# A nanobody against prefoldin subunit 6

The target was prefoldin subunit 6 from Planoprotostelium fungivorum.

Target sequence: MQAIQALQVRLEAELKEFRSLQKQIGNYQNSRAQYLTQVNENDMVKKELELVEADGEIFKLIGPALIKQEKTEALSNVNKRLEFIKGELKKVDTTIGDLEKKSEDKKNKVMELQQQMQQLASKQQQ

Starting nanobody, numbered sequentially rather than by an antibody scheme: QVQLQESGGGLVQAGGSLRLSCAASGSDISFKFMGWYRQAPGKQREFVAISAGLNPRNAGSVKGRFTISRDNAKNTVYLQMNSLEPEDTAVYYCNVDQLLSEYWGQGTQVTVSA

The predicted pose of the binder on its target:
Amino acid sequence: MQAIQALQVRLEAELKEFRSLQKQIGNYQNSRAQYLTQVNENDMVKKELELVEADGEIFKLIGPALIKQEKTEALSNVNKRLEFIKGELKKVDTTIGDLEKKSEDKKNKVMELQQQMQQLASKQQQ
Amino acid sequence: QVQLQESGGGLVQAGGSLRLSCAASGSDISFKFMGWYRQAPGKQREFVAISAGLNPRNAGSVKGRFTISRDNAKNTVYLQMNSLEPEDTAVYYCNVDQLLSEYWGQGTQVTVSA
């Protein structure tokens, strides 16, 4: 009786941790999706800037003022932002991978505890 | 048009802490690049911190002492400043940069005394 009860307590704790890991993974996946949206939006701006001809003018709205931008500088700024976002994506992907590994380990632990409880229940029926 | 209003600046002793707020109006700041900058007397404006998306990972923490955060429900961005030093004395500005447009707040003064 105490052995089965001890396993039940341990099983509940492992299940709680598994659910916590799944919630964390979901949060990071949502952040990842938002960063991907930003990559797509900034890449569209980059493609539009690349199409501006040599005599074309680019303006940036800063507060109430339109400020002329040099094409090479505007492209440099978009590329720096893309590099930053892609760096953040790498960090998120690494974290998701680590959490998924922990989640799989907890899933396996839960299965082990369930098997041990079944074995103990069978012995007590004897 | 986005309007930004900073608050929370003031005078603080070295080693102290302050939390700056930047309330935004006129647009939802969710998924926008929000940043903090500062300008000390006689110096150019410098980058402090940036937050992008719903769950920002701060790339611009100053010496690990500053933390940017946001509350999208309040349309507000925060800068938690800990272990303040006299060198942190500056006007702190909130910014949103949308690549072809950007908006700035009026700034809030932070003064750190020895």

All structures and binding effects described here were inferred by computation, not observed.

## Both ends of the interface

In trial 1, bearing p.Leu54Ile and p.Ser101Phe, the binder was predicted to bind less strongly than its parent, the best design so far. Its Leu54, in CDR2, had made no steady contact, while Ser101, in CDR3, had rested against the target's strand residue Leu61. The variant could not be placed reliably, so neither mutation could be singled out. The parent stayed.

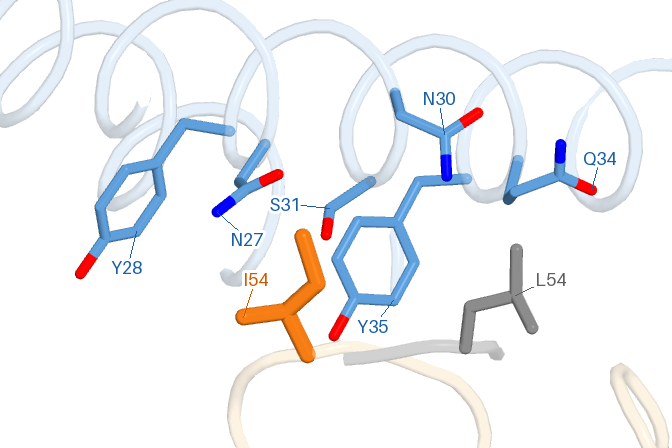
The p.Leu54Ile variant laid onto the parent's pose near target Ser31, Gln34 and Tyr35, with the old side chain gray, the new one orange and target residues blue. Dashes in these pictures mark polar contacts in a single prediction; the text counts only contacts that most of the models share.

In trial 2, introducing p.Met34Val and p.Ala52Leu raised predicted binding. Binder position 34, in CDR1, had no lasting contact in either form. In CDR2, Ala52 had only grazed target Tyr35, whereas Leu52 packed against Tyr35, Phe84 and Ile85. The longer hydrocarbon side chain plausibly filled this hydrophobic patch, although neither mutation was tested alone. The binder's Leu99 lost contact with target Val78. Both mutations were carried forward.

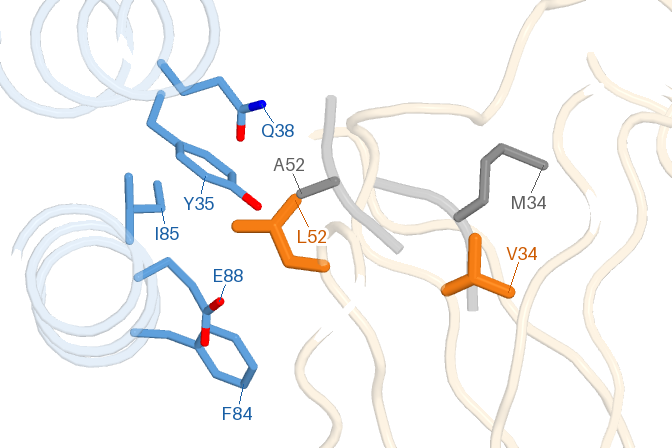
The p.Ala52Leu and p.Met34Val mutations, with target Tyr35, Phe84 and Ile85.

What p.Ser101Lys did in trial 3 was sharply reduce predicted binding. The serine had lain against target Leu61, and with lysine no dependable pose emerged. A long, positive side chain may have been a poor fit beside that leucine and the target's own Lys60. Serine was retained.

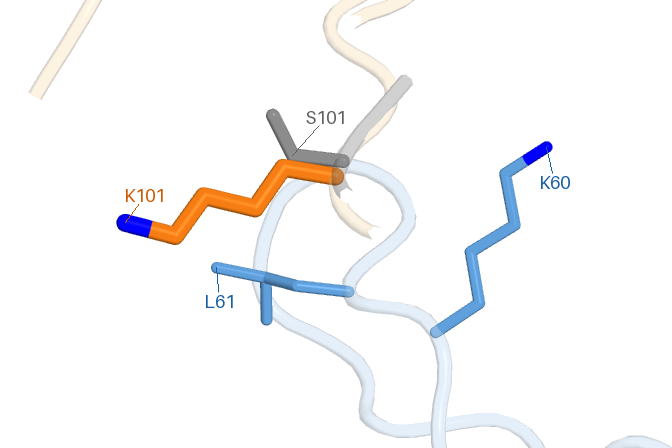
The p.Ser101Lys mutation beside target Lys60 and Leu61.

Carrying p.Phe33Asp and p.Leu100Lys, the binder of trial 4 was predicted to bind more weakly. Its Phe33, in CDR1, had packed against target Arg81, Phe84 and Ile85. Its Leu100, in CDR3, had touched target Val45 and shared a backbone hydrogen bond with Leu61. The new pose was uncertain. Burying a carboxylate where a ring had been was a likely cost, but the lysine's share was unknown. Both were dropped.

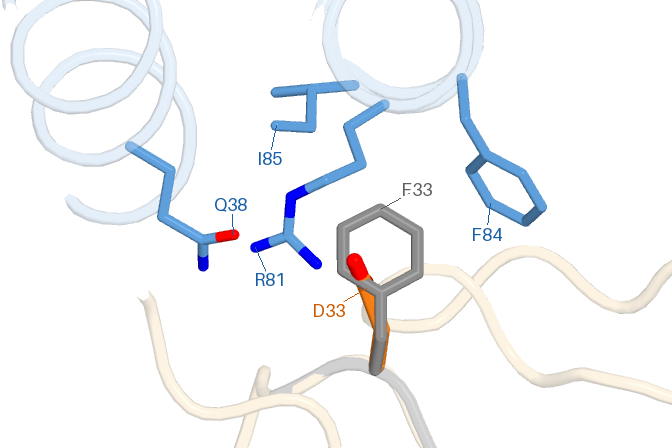
The p.Phe33Asp variant laid onto the parent's pose, with target Arg81, Phe84 and Ile85.

## CDR2 and the helices

Introducing p.Asn55Thr in trial 5 improved computed binding. The binder's Asn55 had hydrogen-bonded to target Glu88 and packed against Glu88 and Lys91. Threonine kept only the packing on Lys91, so the contacts did not explain the gain. This variant became the parent.

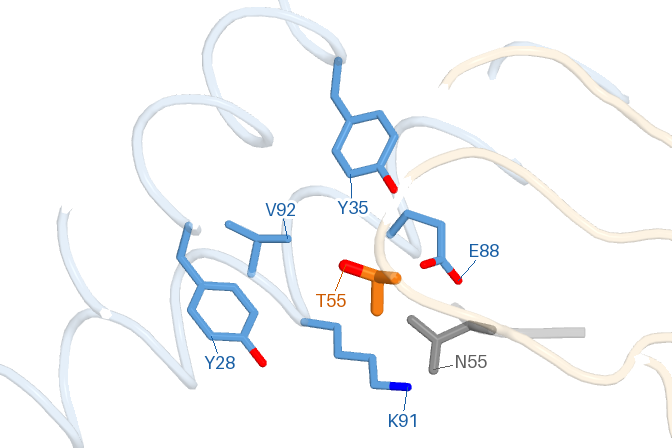
The p.Asn55Thr mutation near target Glu88 and Lys91, with the old binder laid onto the new pose.

The effect of p.Leu54Ser in trial 6 was to boost predicted binding. The binder's Leu54 had merely brushed target Tyr35. Serine instead hydrogen-bonded to target Glu88, including through backbone, and the neighboring Thr55 gained packing on target Phe84. A small hydroxyl-bearing residue apparently suited this charged stretch of helix better than an underused hydrophobic one. The mutation was kept.

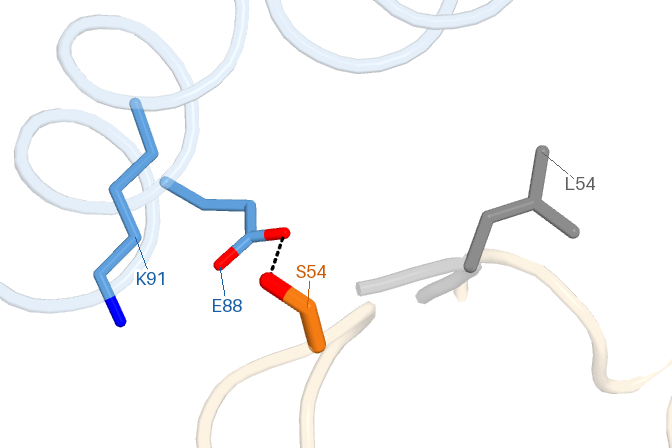
The p.Leu54Ser mutation by target Glu88 and Lys91, with the old binder laid onto the new pose.

With p.Ile50Tyr, p.Gly53Tyr, p.Ser101Ile and p.Tyr103Glu, the binder of trial 7 was predicted to bind far less strongly. In CDR2, position 50 lost its packing on target Phe84, while position 53 traded faint contact with Tyr35 and Glu88 for packing on Ser31 and Gln34. In CDR3, Ile101 still met target Leu61, but position 103 loosened from Gly63.

The binder's Phe31 also lost target Ser31 and Tyr35, and Ser54 lost its backbone hydrogen bond to Glu88. The bulky tyrosines may have displaced neighboring residues, though no mutation was isolated. The parent stayed.

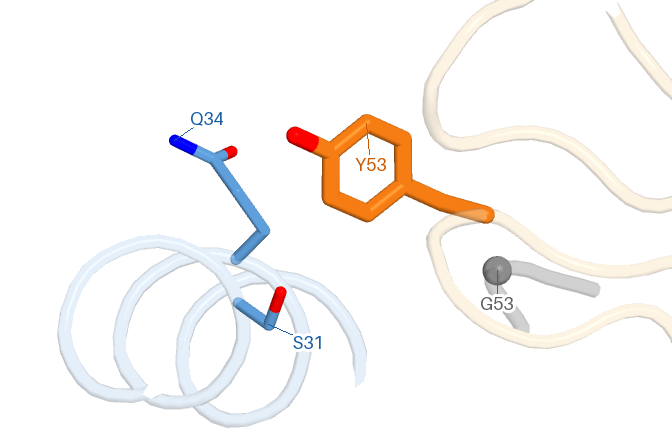
The p.Gly53Tyr mutation by target Ser31 and Gln34, with the old binder laid onto the new pose.

## CDR3 and the strand edge

In trial 8, introducing p.Leu100Arg left predicted binding about the same. The binder exchanged packing on target Val45 for a salt bridge with Glu48, keeping its backbone hydrogen bond to Leu61. The gain and loss seemed to cancel, and the parent kept its leucine.

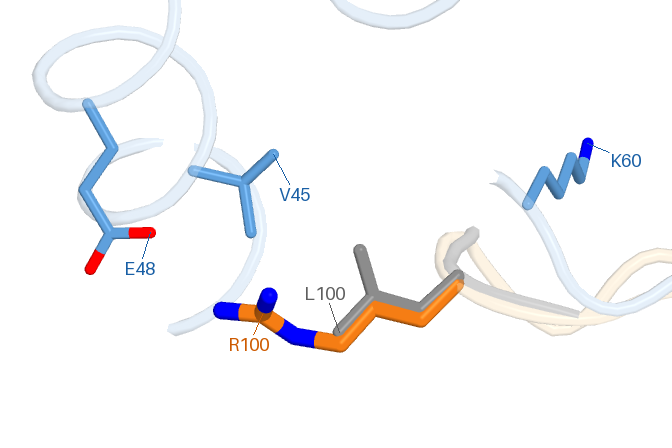
The p.Leu100Arg mutation, with target Val45, Glu48 and Lys60.

What p.Phe33Tyr and p.Ser101Trp did in trial 9 was greatly reduce predicted binding. The binder's Phe33 had sat on target Arg81, Phe84 and Ile85, and its Ser101 on Leu61. The variant had no trustworthy pose. Either the added hydroxyl or the large indole could have been hard to accommodate, and neither was adopted.

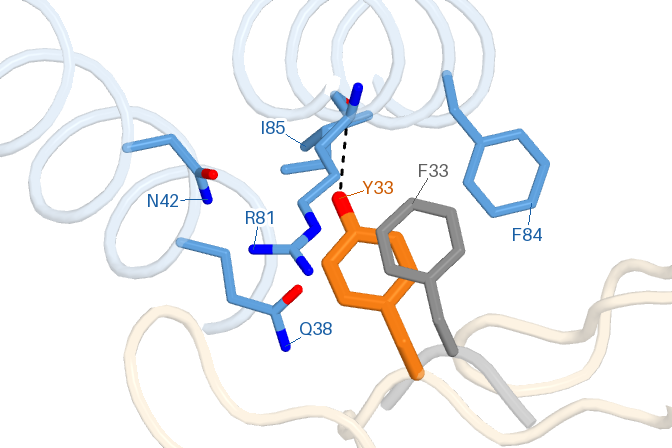
The p.Phe33Tyr mutation near target Arg81, Phe84 and Ile85.

Bearing p.Leu99Asp, the binder of trial 10 was modelled as binding much more weakly. Its Leu99 had packed against target Asn42, Val45 and Arg81, whereas aspartate made no stable contact. The binder's Asp97 also lost its salt bridge to Lys60 and backbone hydrogen bond to Arg81, and Leu100 lost its backbone bond to Leu61. Leu99 therefore appeared to anchor the surrounding loop, a job the short, charged residue could not do. Leucine remained.

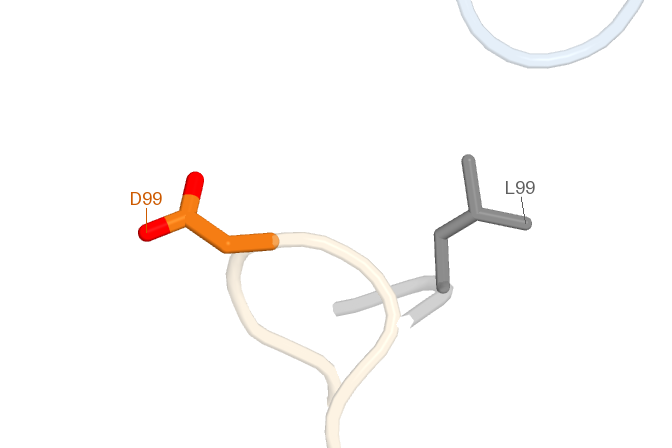
The p.Leu99Asp mutation, with the old binder laid onto the new pose and no target residue close enough to draw.

Introducing p.Glu102Pro in trial 11 lowered predicted binding steeply. The binder's Glu102 had packed on target Lys60 and Ile62, formed a salt bridge with Lys60, and paired its backbone with Leu61 and Gly63. Proline only skimmed Leu61. Lacking both a charge and an amide hydrogen, it was probably unable to sustain either the salt bridge or the strand pairing.

Elsewhere, binder Ser54 lost a hydrogen bond to Glu88, Asp97 its bridge to Lys60, and Leu100 its packing on Val45. New packing of binder Leu52 on Glu88 and Trp104 on Gly63 did not compensate. The parent stayed.

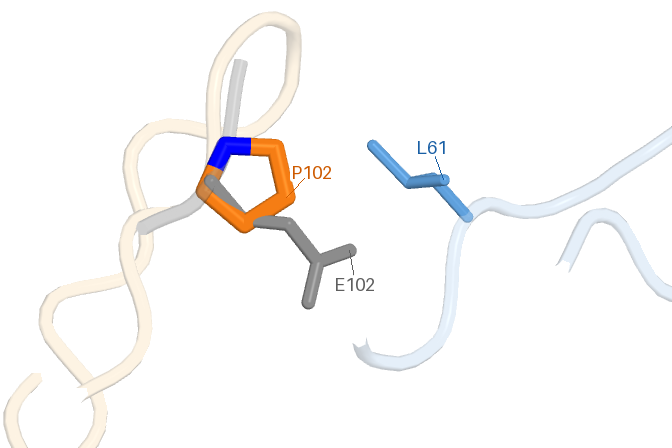
The p.Glu102Pro mutation by target Leu61, with the old binder laid onto the new pose.

## The aromatic patch and the surrounding loops

In trial 12, the effect of p.Ser30Glu, p.Pro56Thr, p.Arg57Lys and p.Leu100Arg was to strengthen predicted binding. Binder positions 30 in CDR1 and 56 in CDR2, previously without steady contacts, now lightly touched target Tyr35 and Phe84, respectively. Lys57 packed on Phe84 as arginine had, and Arg100 again swapped Val45 packing for the Glu48 salt bridge. The binder's Thr55 gained a backbone hydrogen bond to Glu88.

Because p.Leu100Arg alone had been about neutral, the benefit probably involved the other mutations, perhaps through CDR2 relaxing once its proline was gone. All four were carried forward.

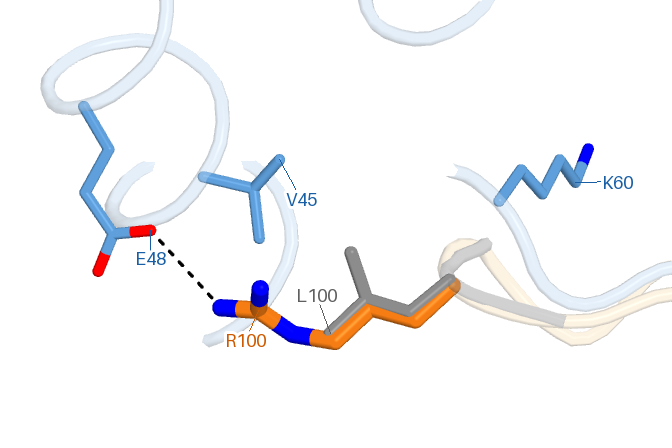
The p.Leu100Arg mutation, shown with target Val45, Glu48 and Lys60.

With p.Phe33Trp, the binder of trial 13 was predicted to bind far less strongly. Tryptophan still packed on target Arg81, Phe84 and Ile85 and added a hydrogen bond to Gln38, but the binder's Asp97 lost its backbone hydrogen bond to Arg81. The larger ring may have disturbed the fit, although the contacts hardly accounted for so large a drop. Phenylalanine was retained.

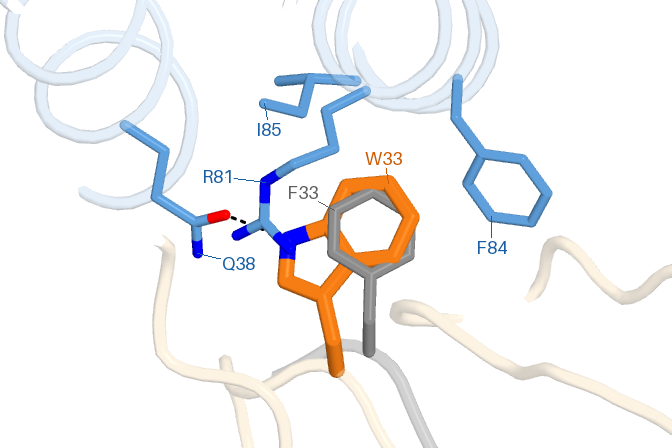
The p.Phe33Trp mutation among target Gln38, Arg81, Phe84 and Ile85.

Introducing p.Phe33Glu and p.Leu52Val in trial 14 cut computed binding severely. Both original binder residues had packed on target Phe84 and Ile85, with Phe33 also reaching Arg81 and Leu52 reaching Tyr35. No convincing pose remained. Charging one side chain and shortening the other presumably undermined this hydrophobic cluster, in unknown proportions. Neither was kept.

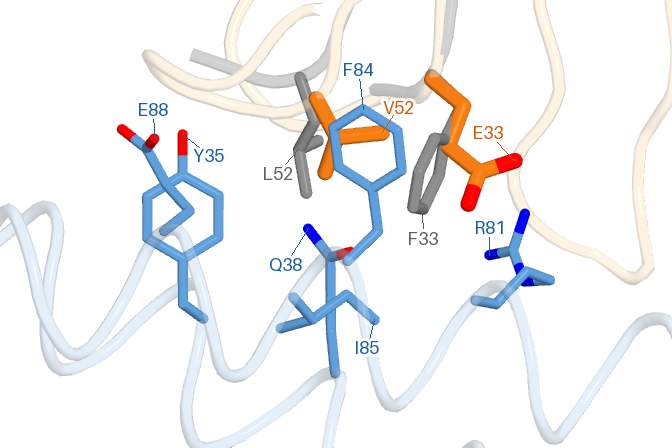
The p.Leu52Val and p.Phe33Glu variant laid onto the parent's pose, with target Tyr35, Arg81, Phe84 and Ile85.

What p.Gly53Arg, p.Asp97Ile, p.Arg100Lys and p.Tyr103Arg did in trial 15 was greatly weaken predicted binding. The binder's Asp97 had formed salt bridges with target Lys60 and Arg81, and Arg100 with Glu48. Gly53 had lightly touched target Tyr35 and Glu88, and Tyr103 had grazed Leu61 and Gly63. The variant's placement was unreliable. Losing the acid between two positive target residues was a plausible cause, though not separable from the rest. The parent stayed.

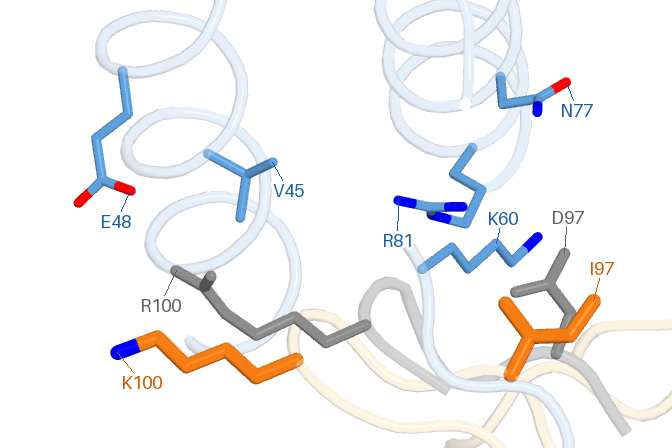
The p.Asp97Ile and p.Arg100Lys mutations, with target Glu48, Lys60 and Arg81.

Bearing p.Phe31Lys, p.Ile50Phe, p.Leu99Gln and p.Arg100His, the binder of trial 16 was expected to bind much less strongly. Its Phe31 had packed on target Ser31, Gln34 and Tyr35, with a backbone hydrogen bond to Gln38. Ile50 had met target Phe84, Leu99 had met Asn42, Val45 and Arg81, and Arg100 had bonded to Glu48 and Leu61. With all three loops altered, no credible pose was found and no single cause could be assigned. These mutations were dropped.

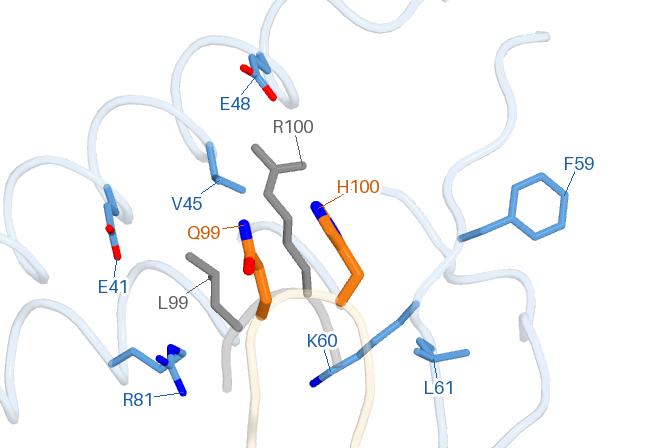
The p.Leu99Gln and p.Arg100His variant laid onto the parent's pose, with target Val45, Glu48, Leu61 and Arg81.

## The whole interface

The best design came from trial 12 and combined p.Ser30Glu, p.Met34Val, p.Ala52Leu, p.Leu54Ser, p.Asn55Thr, p.Pro56Thr, p.Arg57Lys and p.Leu100Arg. Its interface was modelled with confidence, and its predicted binding far exceeded that of the starting nanobody.

Final sequence: QVQLQESGGGLVQAGGSLRLSCAASGSDIEFKFVGWYRQAPGKQREFVAISLGSTTKNAGSVKGRFTISRDNAKNTVYLQMNSLEPEDTAVYYCNVDQLRSEYWGQGTQVTVSA

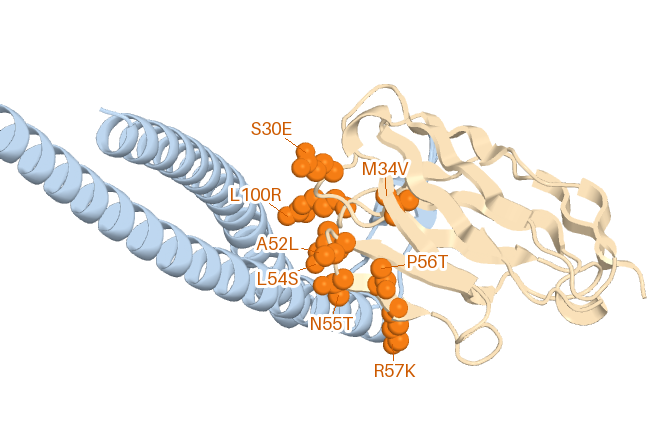
The final complex, with the target pale blue, the binder pale orange and side chains that differ from the start as orange spheres.

On the target's helices, the predictions favored hydrophobic cover for Tyr35, Phe84 and Ile85, supplied by binder Phe31, Phe33, Ile50 and Leu52. Beside target Glu88 and Lys91, they favored small hydrogen-bonding residues, Ser54 and Thr55.

In CDR3, they favored the acids Asp97 and Glu102 facing the target's positive residues, Lys60 and, for Asp97, Arg81. They also favored a hydrophobic anchor at Leu99, a small Ser101, and backbone pairing with target Leu61 and Gly63. Binder position 100 accepted either leucine against Val45 or arginine against Glu48.

The clearest things to avoid were binder tryptophan at 33, aspartate at 99, lysine at 101 and proline at 102. Other replacements at 33, and large residues at 50, 53 or 101, also appeared only in designs predicted to bind worse, though always alongside other mutations.